Q: The target is a DUF86-containing protein from Desulfofervidus auxilii, with the sequence MILKERIIKERVKELKEVIENLKEISQLSQDEFVSSYKHYWLAERGLQLAAEILFDIGNHILAGYYKISAKDYEDILDKLKEMKVISPNLRNRLLGLGGFRNILVHEYLIIDRNKIYDELKTGLIDFEDFIKETISWLKKVK

The starting minibinder is MESLKELVKKLVNFGKKNKKETNGYAKMLISFAEEFDINSEFERDVFHFVLKEIYEKGDFSKYPPEFAKEFKEIIKELIEILDEIKAQ

Modelled complex:
């Protein structure tokens, strides 16, 4: 296994672990989820971390296999699509990940924990599909 | 881990002793500290991240000076022990 393939596989394993933790939170009822700031912070940070790992994987692929440098998160997704690492459909679904939130901003506002709960459910599907398409691509590029 | 458990207790007890002053960031953090699974690496990593965000970006001028001083010291101790645990 080459060093760049190993790095990508290690990051995919880390993403899977974050997804498993998020899945546990997603099994809570909406009422259970909104009952405590613990669930909100775990979900919000978990989603943020999963997105960070996803974009890190994307950068490793672009730099390591294609010698491409991306400007920002949207550019990473566009270039992953252009190089056929991810499908156009998945690229369009992942565009929503660019909305990272600052945890401290929520202290000053009424936190919409129901919205975060909905985002958790949707985001899990997209992260799982990213893993599937990345593994499929990795088999082809060998 | 025994040092982390003691510092978590210290934070929770600080909140109990200072109920009137414990609002905003302090209330949210202390609630998390009371509930999280200290044995979960994921939950420890979230706690670690939130502690750093509050310490670096939090507005402590909203709290009485003596409260803010002690609160910041406890947060700093927690960050340091969590850094050590992660480095292992």
């Amino acid at each position: 296994m080459i060093l760049k393939e190993r790095i990508i596989k290690e990051r995919v394993k880390e993403l899977k672990e974050v997804i498993e933790n998020l899945k546990e939170i997603s099994q809570l009822s909406q009422d259970e989820f909104v009952s405590s700031y613990k669930h909100y912070w775990l979900a919000e940070r978990g989603l943020q971390l999963a997105a960070e790992i996803l974009f890190d994987i994307g950068n490793h692929i672009l730099a390591g296999y294609y010698k491409i440098s991306a400007k920002d998160y949207e550019d990473i997704l566009d270039k992953l699509k252009e190089m056929k690492v991810i499908s156009p459909n998945l690229r369009n679904r992942l565009l929503g990940l660019g909305g990272f939130r600052n945890i401290l901003v929520h202290e000053y506002l009424i936190i919409d924990r129901n919205k975060i709960y909905d985002e958790l459910k949707t985001g899990l599907i997209d992260f799982e599909d990213f893993i599937k398409e990345t593994i499929s691509w990795l088999k082809k590029v060998k | 881990m025994e040092s982390l458990k003691e510092l978590v207790k210290k934070l929770v007890n600080f909140g109990k002793k200072n109920k009137k002053e414990t609002n905003g960031y302090a209330k949210m953090l202390i609630s998390f500290a009371e509930e999280f699974d200290i044995n979960s690496e994921f939950e420890r990593d979230v706690f670690h991240f939130v502690l750093k965000e509050i310490y670096e970006k939090g507005d402590f001028s909203k709290y009485p000076p003596e409260f803010a001083k002690e609160f910041k010291e406890i947060i700093k101790e927690l960050i340091e022990i969590l850094d050590e645990i992660k480095a292992q």

How does it sit?

A: Its second and third helices meet a mostly helical surface. Binder M28, F32, V46 and V50 surround target W41, while F42 lies against target L42 and F49 against target R45. Binder E43 forms a salt bridge with target K38, and E35 hydrogen-bonds to target S36. All structures and binding effects here are computed, not measured, and may be mistaken.

Q: Would E43->A strengthen the binder's grip?

A: No, the predicted grip is much weaker. In helix 3, E43 pairs with target K38 and touches target L42. Alanine has neither the charge nor the reach, which may explain why the mutant finds no reliable pose.

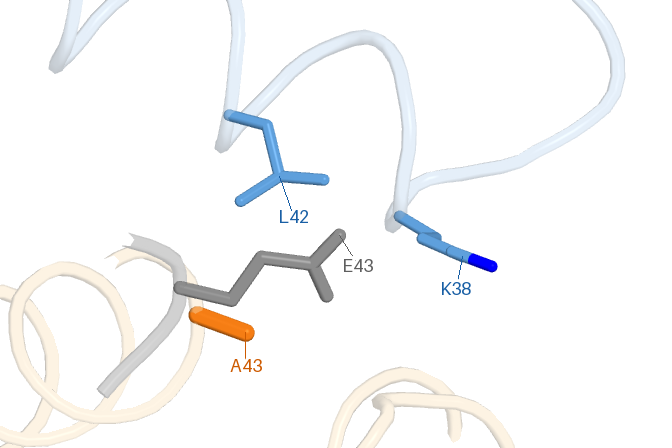
E43->A near target K38 and L42, with the old side chain gray, the new one orange and target residues blue. Only one of the repeated predictions is pictured each time, with dashes for its possible hydrogen bonds; the description keeps to bonds found in a majority of the models.

Q: Summarise the binding consequence of F32->Y + V50->M.

A: Predicted binding is essentially unaltered. Position 32 still meets target K38, W41 and L42, and position 50 still meets W41. Keeping a ring and a hydrophobic chain seems to preserve the fit, without displacing the parent sequence.

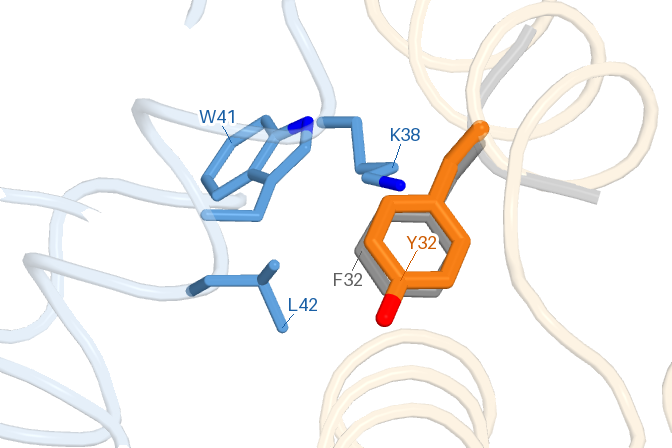
F32->Y beside target K38, W41 and L42.

Q: Should F36->L be considered a gain-of-binding mutant?

A: Yes, it gains predicted binding and becomes the parent sequence. Either side chain at this loop position only grazes target K38, but binder E43 now rests against that lysine as well as pairing with it. The smaller leucine may let them settle together.

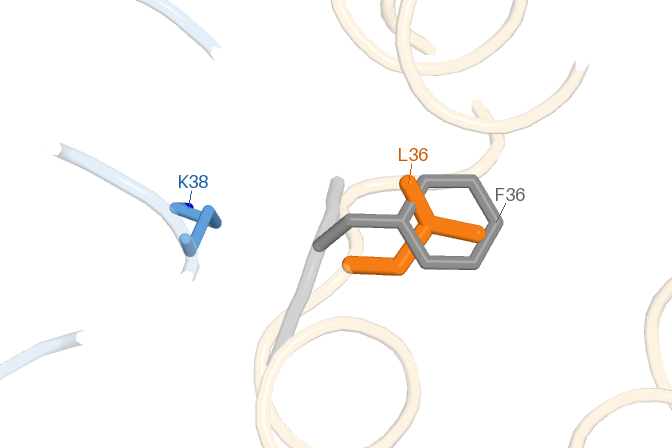
F36->L beside target K38.

Q: Would F32->Y + F42->L + V50->F tighten the grip?

A: No, it is predicted to loosen it greatly. Y32 keeps the old contacts, binder L42 loses touch with target G46, and F50 reaches target R45 as well as W41. Lost reach at 42 or crowding at 50 could be responsible.

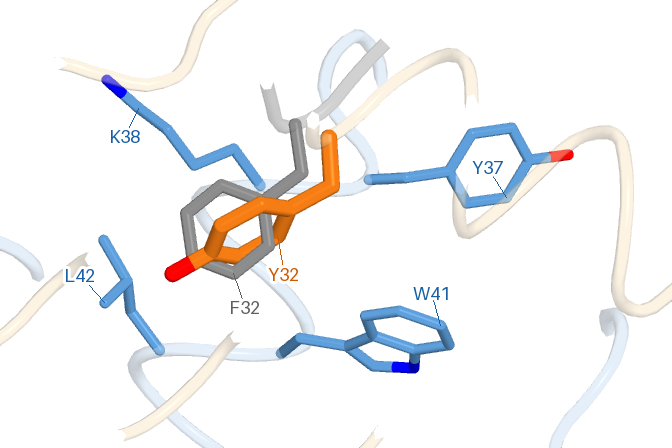
F32->Y among target Y37, K38, W41 and L42.

Q: What is the consequence of F32->E + L36->E + E43->A?

A: Greatly reduced predicted binding, with no dependable pose. A charge replaces the ring against target W41, another enters the loop, and target K38 loses its partner. E43->A is damaging alone, and the new glutamates do not rescue it.

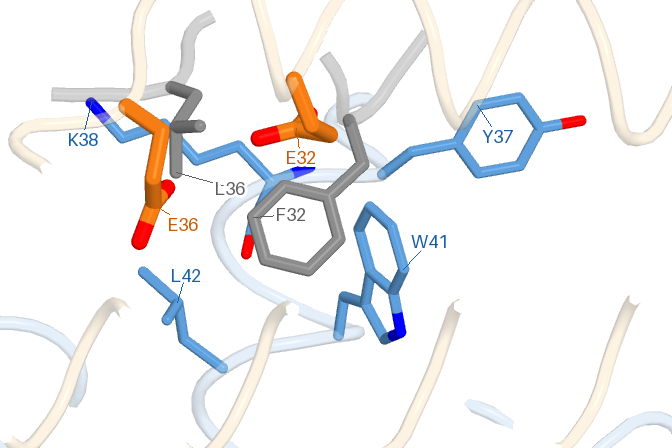
F32->E and L36->E near target Y37, K38, W41 and L42.

Q: Does F32->S + E43->D count as a gain?

A: No, it loses predicted binding. S32 still touches target K38 and W41, but offers far less surface than a ring. The shorter D43 keeps the salt bridge without nestling against K38. Either shortening could matter.

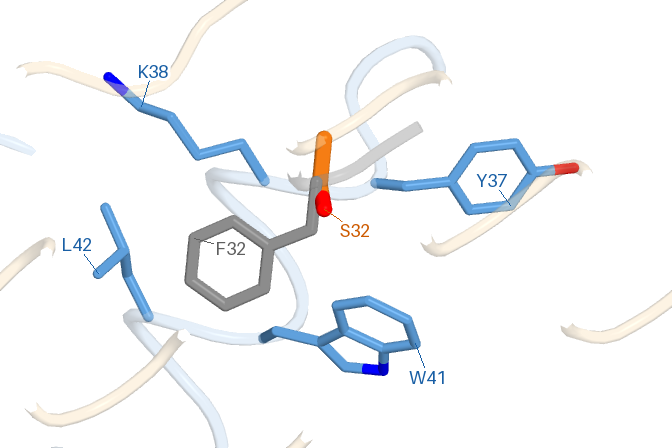
F32->S near target Y37, K38, W41 and L42.

Q: Would F49->Q strengthen the grip?

A: No, the modelled grip weakens. The helix 3 ring lying along target R45 gives way to a hydrogen bond with it, and the pose shifts. A broad face probably suits this arginine better than a flexible amide.

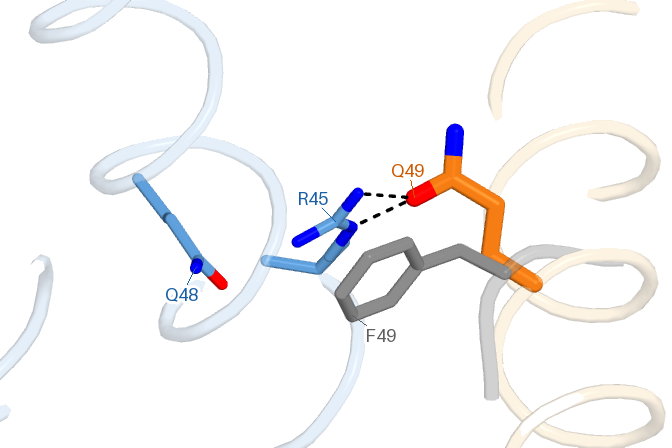
F49->Q near target R45 and Q48.

Q: Summarise the effect of Y25->F + F42->L + F49->L.

A: Sharply reduced predicted binding, in a shifted pose. F25 skims target E107, where tyrosine has no stable contact in the parent sequence. L49 stays against target R45, but binder L42 keeps only target N21, losing target L42 and G46. Giving up both helix 3 rings is a plausible cause.

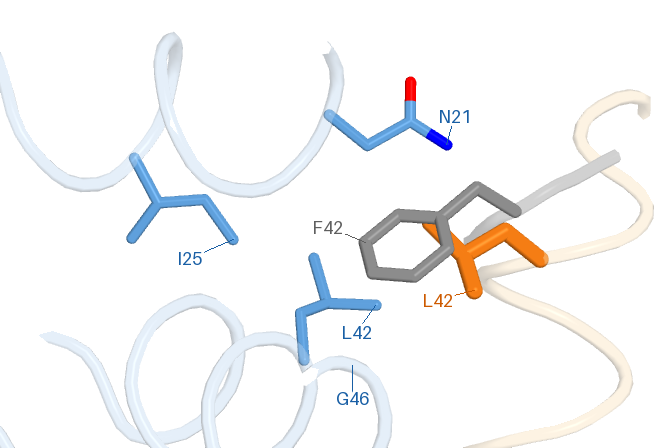
F42->L near target N21, I25, L42 and G46.

Q: Is F49->Y + K62->L a gain-of-binding mutant?

A: No, predicted binding falls. Y49 stays along target R45 and adds a hydrogen bond to target Q48, while loop position 62 has no lasting contact either way. These contacts leave the loss unexplained.

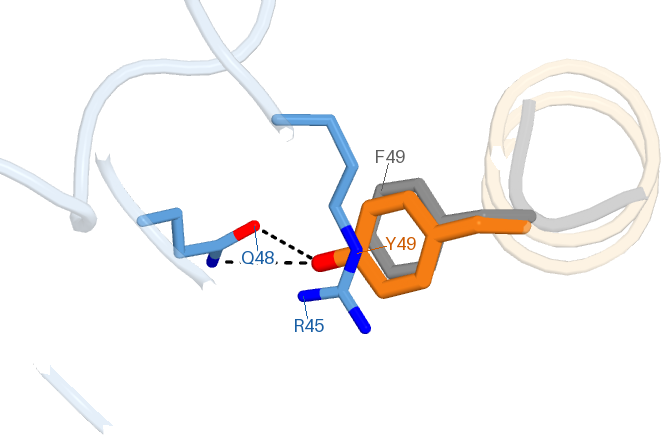
F49->Y near target R45 and Q48.

Q: Would M28->F + V46->D + E53->W improve the grip?

A: No, the predicted grip is far weaker and no pose is convincing. Rigid rings replace M28, which fits against target Y37, W41 and L109, and E53, which grazes target V105. Aspartate puts a charge where V46 meets target W41, L42 and R45. Burying it is probably costly, though no swap is isolated.

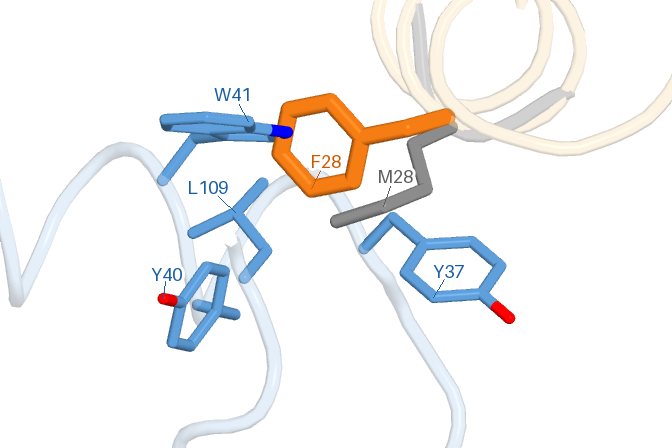
M28->F laid onto the parent sequence's pose, near target Y37, Y40, W41 and L109.

Q: What follows from Y25->Q + F49->Y + E53->K?

A: Enhanced predicted binding, making this the parent sequence. Previously unengaged, position 25 hydrogen-bonds to target Y108, and Y49 again bonds to target Q48. Where E53 only brushed target V105, lysine bonds to the backbone of target E107 and leans on Y108. A positive charge may suit that acidic neighbor, but the credit belongs to the combination.

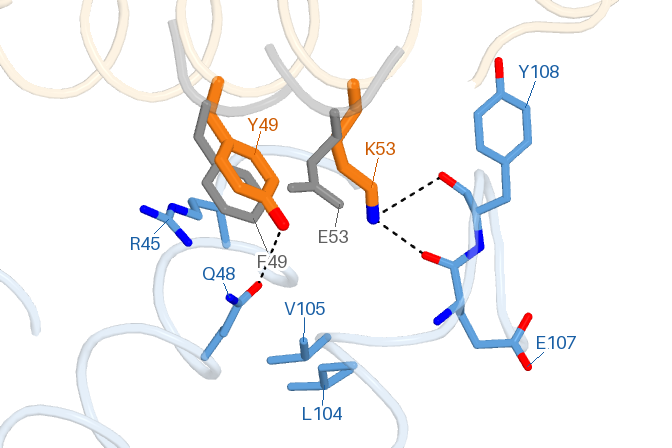
F49->Y and E53->K near target R45, Q48, L104, V105, E107 and Y108.

Q: Should L36->K be considered a gain?

A: No, it loses much of its predicted binding. Lysine presses against target K38, which leucine only grazes, and binder E35 loses its backbone hydrogen bond to K38. Like charges probably clash, outweighing a new salt bridge from binder D45 to target R45.

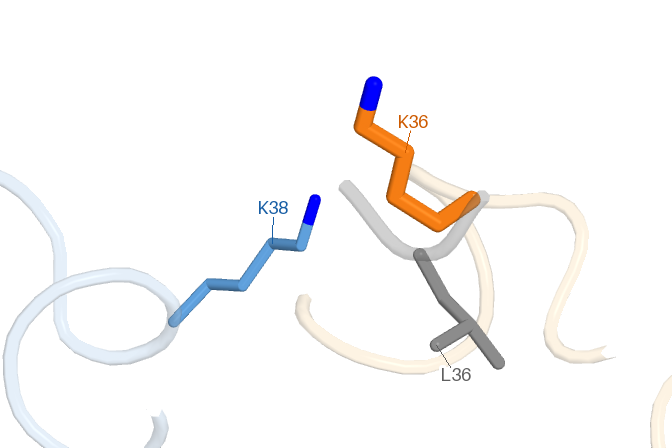
L36->K beside target K38.

Q: Would E35->D + K57->R strengthen the grip?

A: No, it is expected to weaken it. In helix 2, D35 preserves the hydrogen bonds to target S36 and K38. In helix 3, K57 rests on target Y108, whereas arginine merely skims target V105. That lost contact may be the cost, though the shorter acid could contribute.

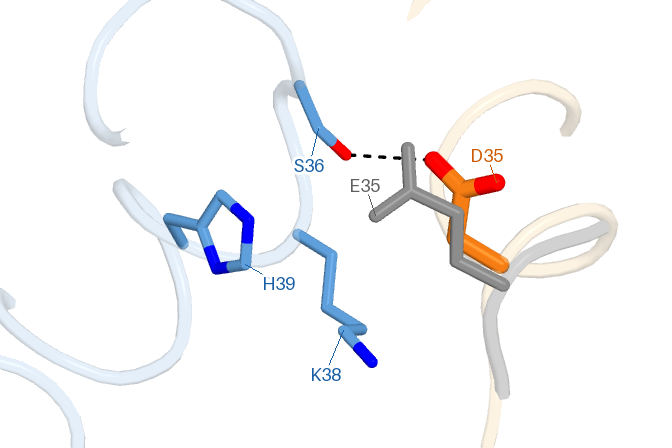
E35->D near target S36, K38 and H39.

Q: Summarise the consequence of S31->G + S40->K.

A: Predicted binding improves, and both swaps enter the parent sequence. Glycine touches target Y37 less than serine does, and loop position 40 stays unengaged. However, binder K27 now meets Y37, and M28 gains target Y40 and a backbone hydrogen bond to W41, while F42 loses target G46. Removing a side chain may let helix 2 settle closer, though K40 could also contribute.

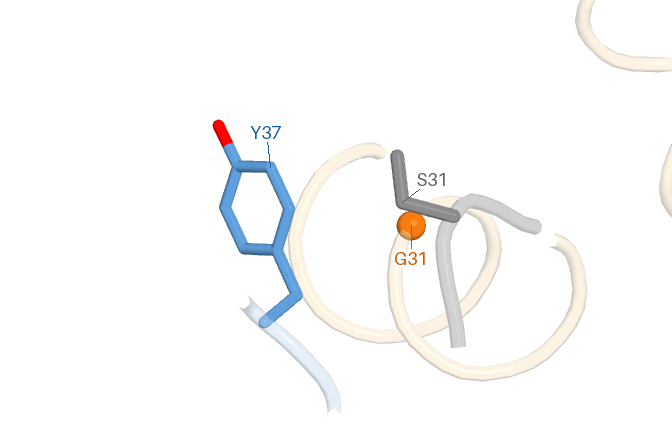
S31->G beside target Y37.

Q: Does Q25->M gain binding?

A: No, the prediction is neutral, so Q25 stays. Glutamine now only brushes target Y108 and L109. Methionine lies more fully against Y108, and binder M28 reaches L109, but extra contact at this edge apparently adds little.

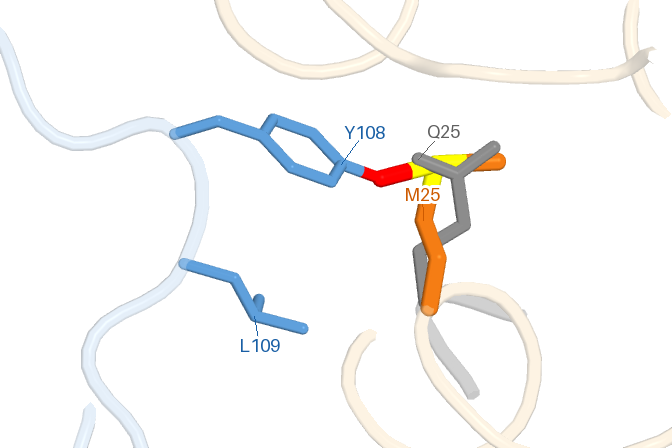
Q25->M near target Y108 and L109.

Q: Would L29->K firm up the grip?

A: No, it weakens the predicted grip severely. This helix 2 leucine grazes target W41, while lysine hydrogen-bonds to target Y108 instead. Leucine may support the hydrophobic packing around W41 or within the binder, where a charge would fit poorly.

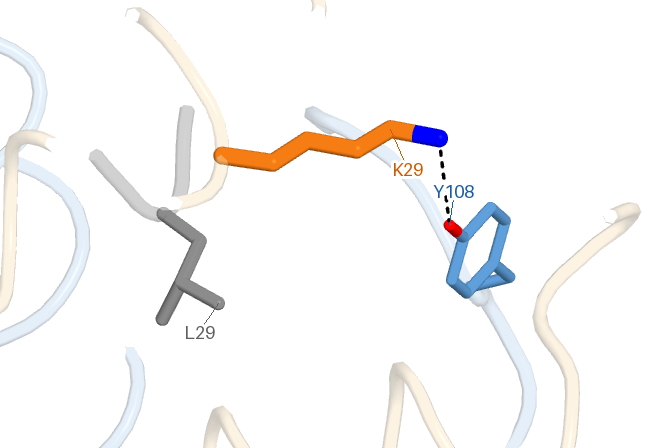
L29->K near target Y108.

Q: What does D59->M do to binding?

A: Predicted binding is about the same, and the swap is not kept. Neither side chain in this loop holds a contact with the target, so trading charge for hydrophobic surface seems immaterial.

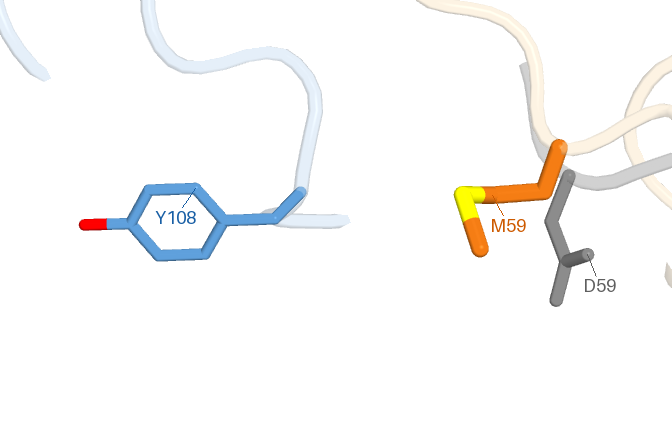
D59->M near target Y108.

Q: Should N13->E be considered a gain?

A: No, it is predicted to be neutral and is not carried forward. Position 13 lies in helix 1, away from the interface, where the added charge finds no target partner.

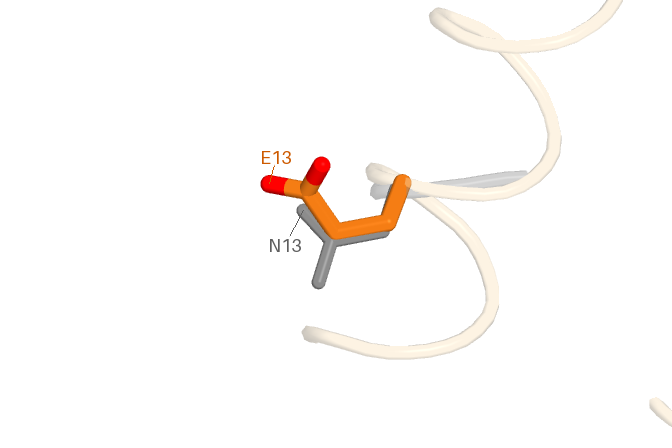
N13->E, with no target residue close enough to draw.

Q: Would V50->P strengthen the grip?

A: No, the modelled grip weakens. Proline still touches target W41, as valine does, but binder F32 loses target L42. Proline lacks the backbone hydrogen a helix needs and may distort helix 3.

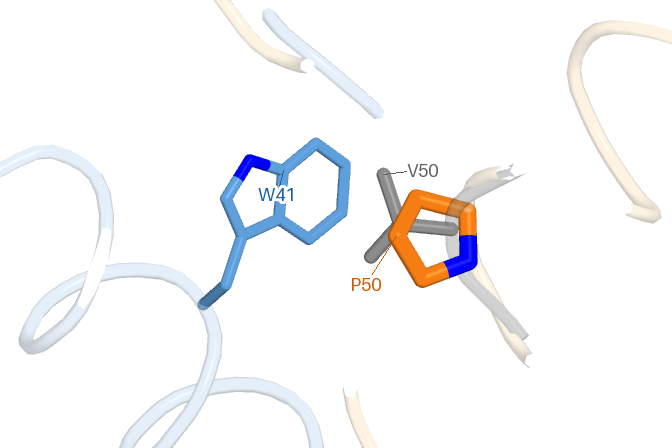
V50->P beside target W41.

Q: Which design comes out best overall?

A: The one carrying Y25->Q + S31->G + F36->L + S40->K + F49->Y + E53->K. Its predicted binding is far better than the starting design's, and its interface is modelled with confidence.

Its sequence is MESLKELVKKLVNFGKKNKKETNGQAKMLIGFAEELDINKEFERDVFHYVLKKIYEKGDFSKYPPEFAKEFKEIIKELIEILDEIKAQ

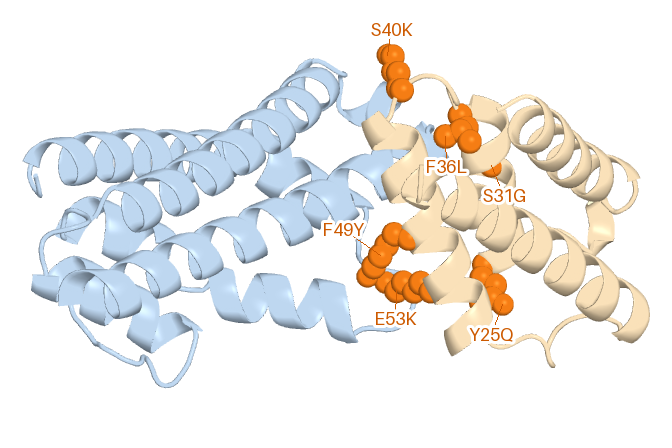
The final complex, with the target pale blue, the binder pale orange and side chains that differ from the start as orange spheres.

Q: What does this target want from a binder?

A: The predictions favor hydrophobic side chains around target W41 and L42, supplied by binder M28, F32, F42, V46 and V50 and probably supported by L29. Target K38 calls for an acid at 43, with glutamate the best supported, and a modest nonpolar neighbor such as L36. Binder E35 adds hydrogen bonds around target S36 to K38.

An aromatic ring at 49 suits target R45, and tyrosine also reaches target Q48. Lysines at 53 and 57 near target Y108, and glycine at 31 facing target Y37, belong to the favored design, though none is isolated.

The predictions argue against removing the acid at 43, placing lysine at 29 or 36, and putting glutamine at 49 or proline at 50. Combinations that shrink the rings at 32 or 42, or put a charge at 46, also fare poorly. An added hydrogen bond or salt bridge does not guarantee better predicted binding when the surrounding fit suffers.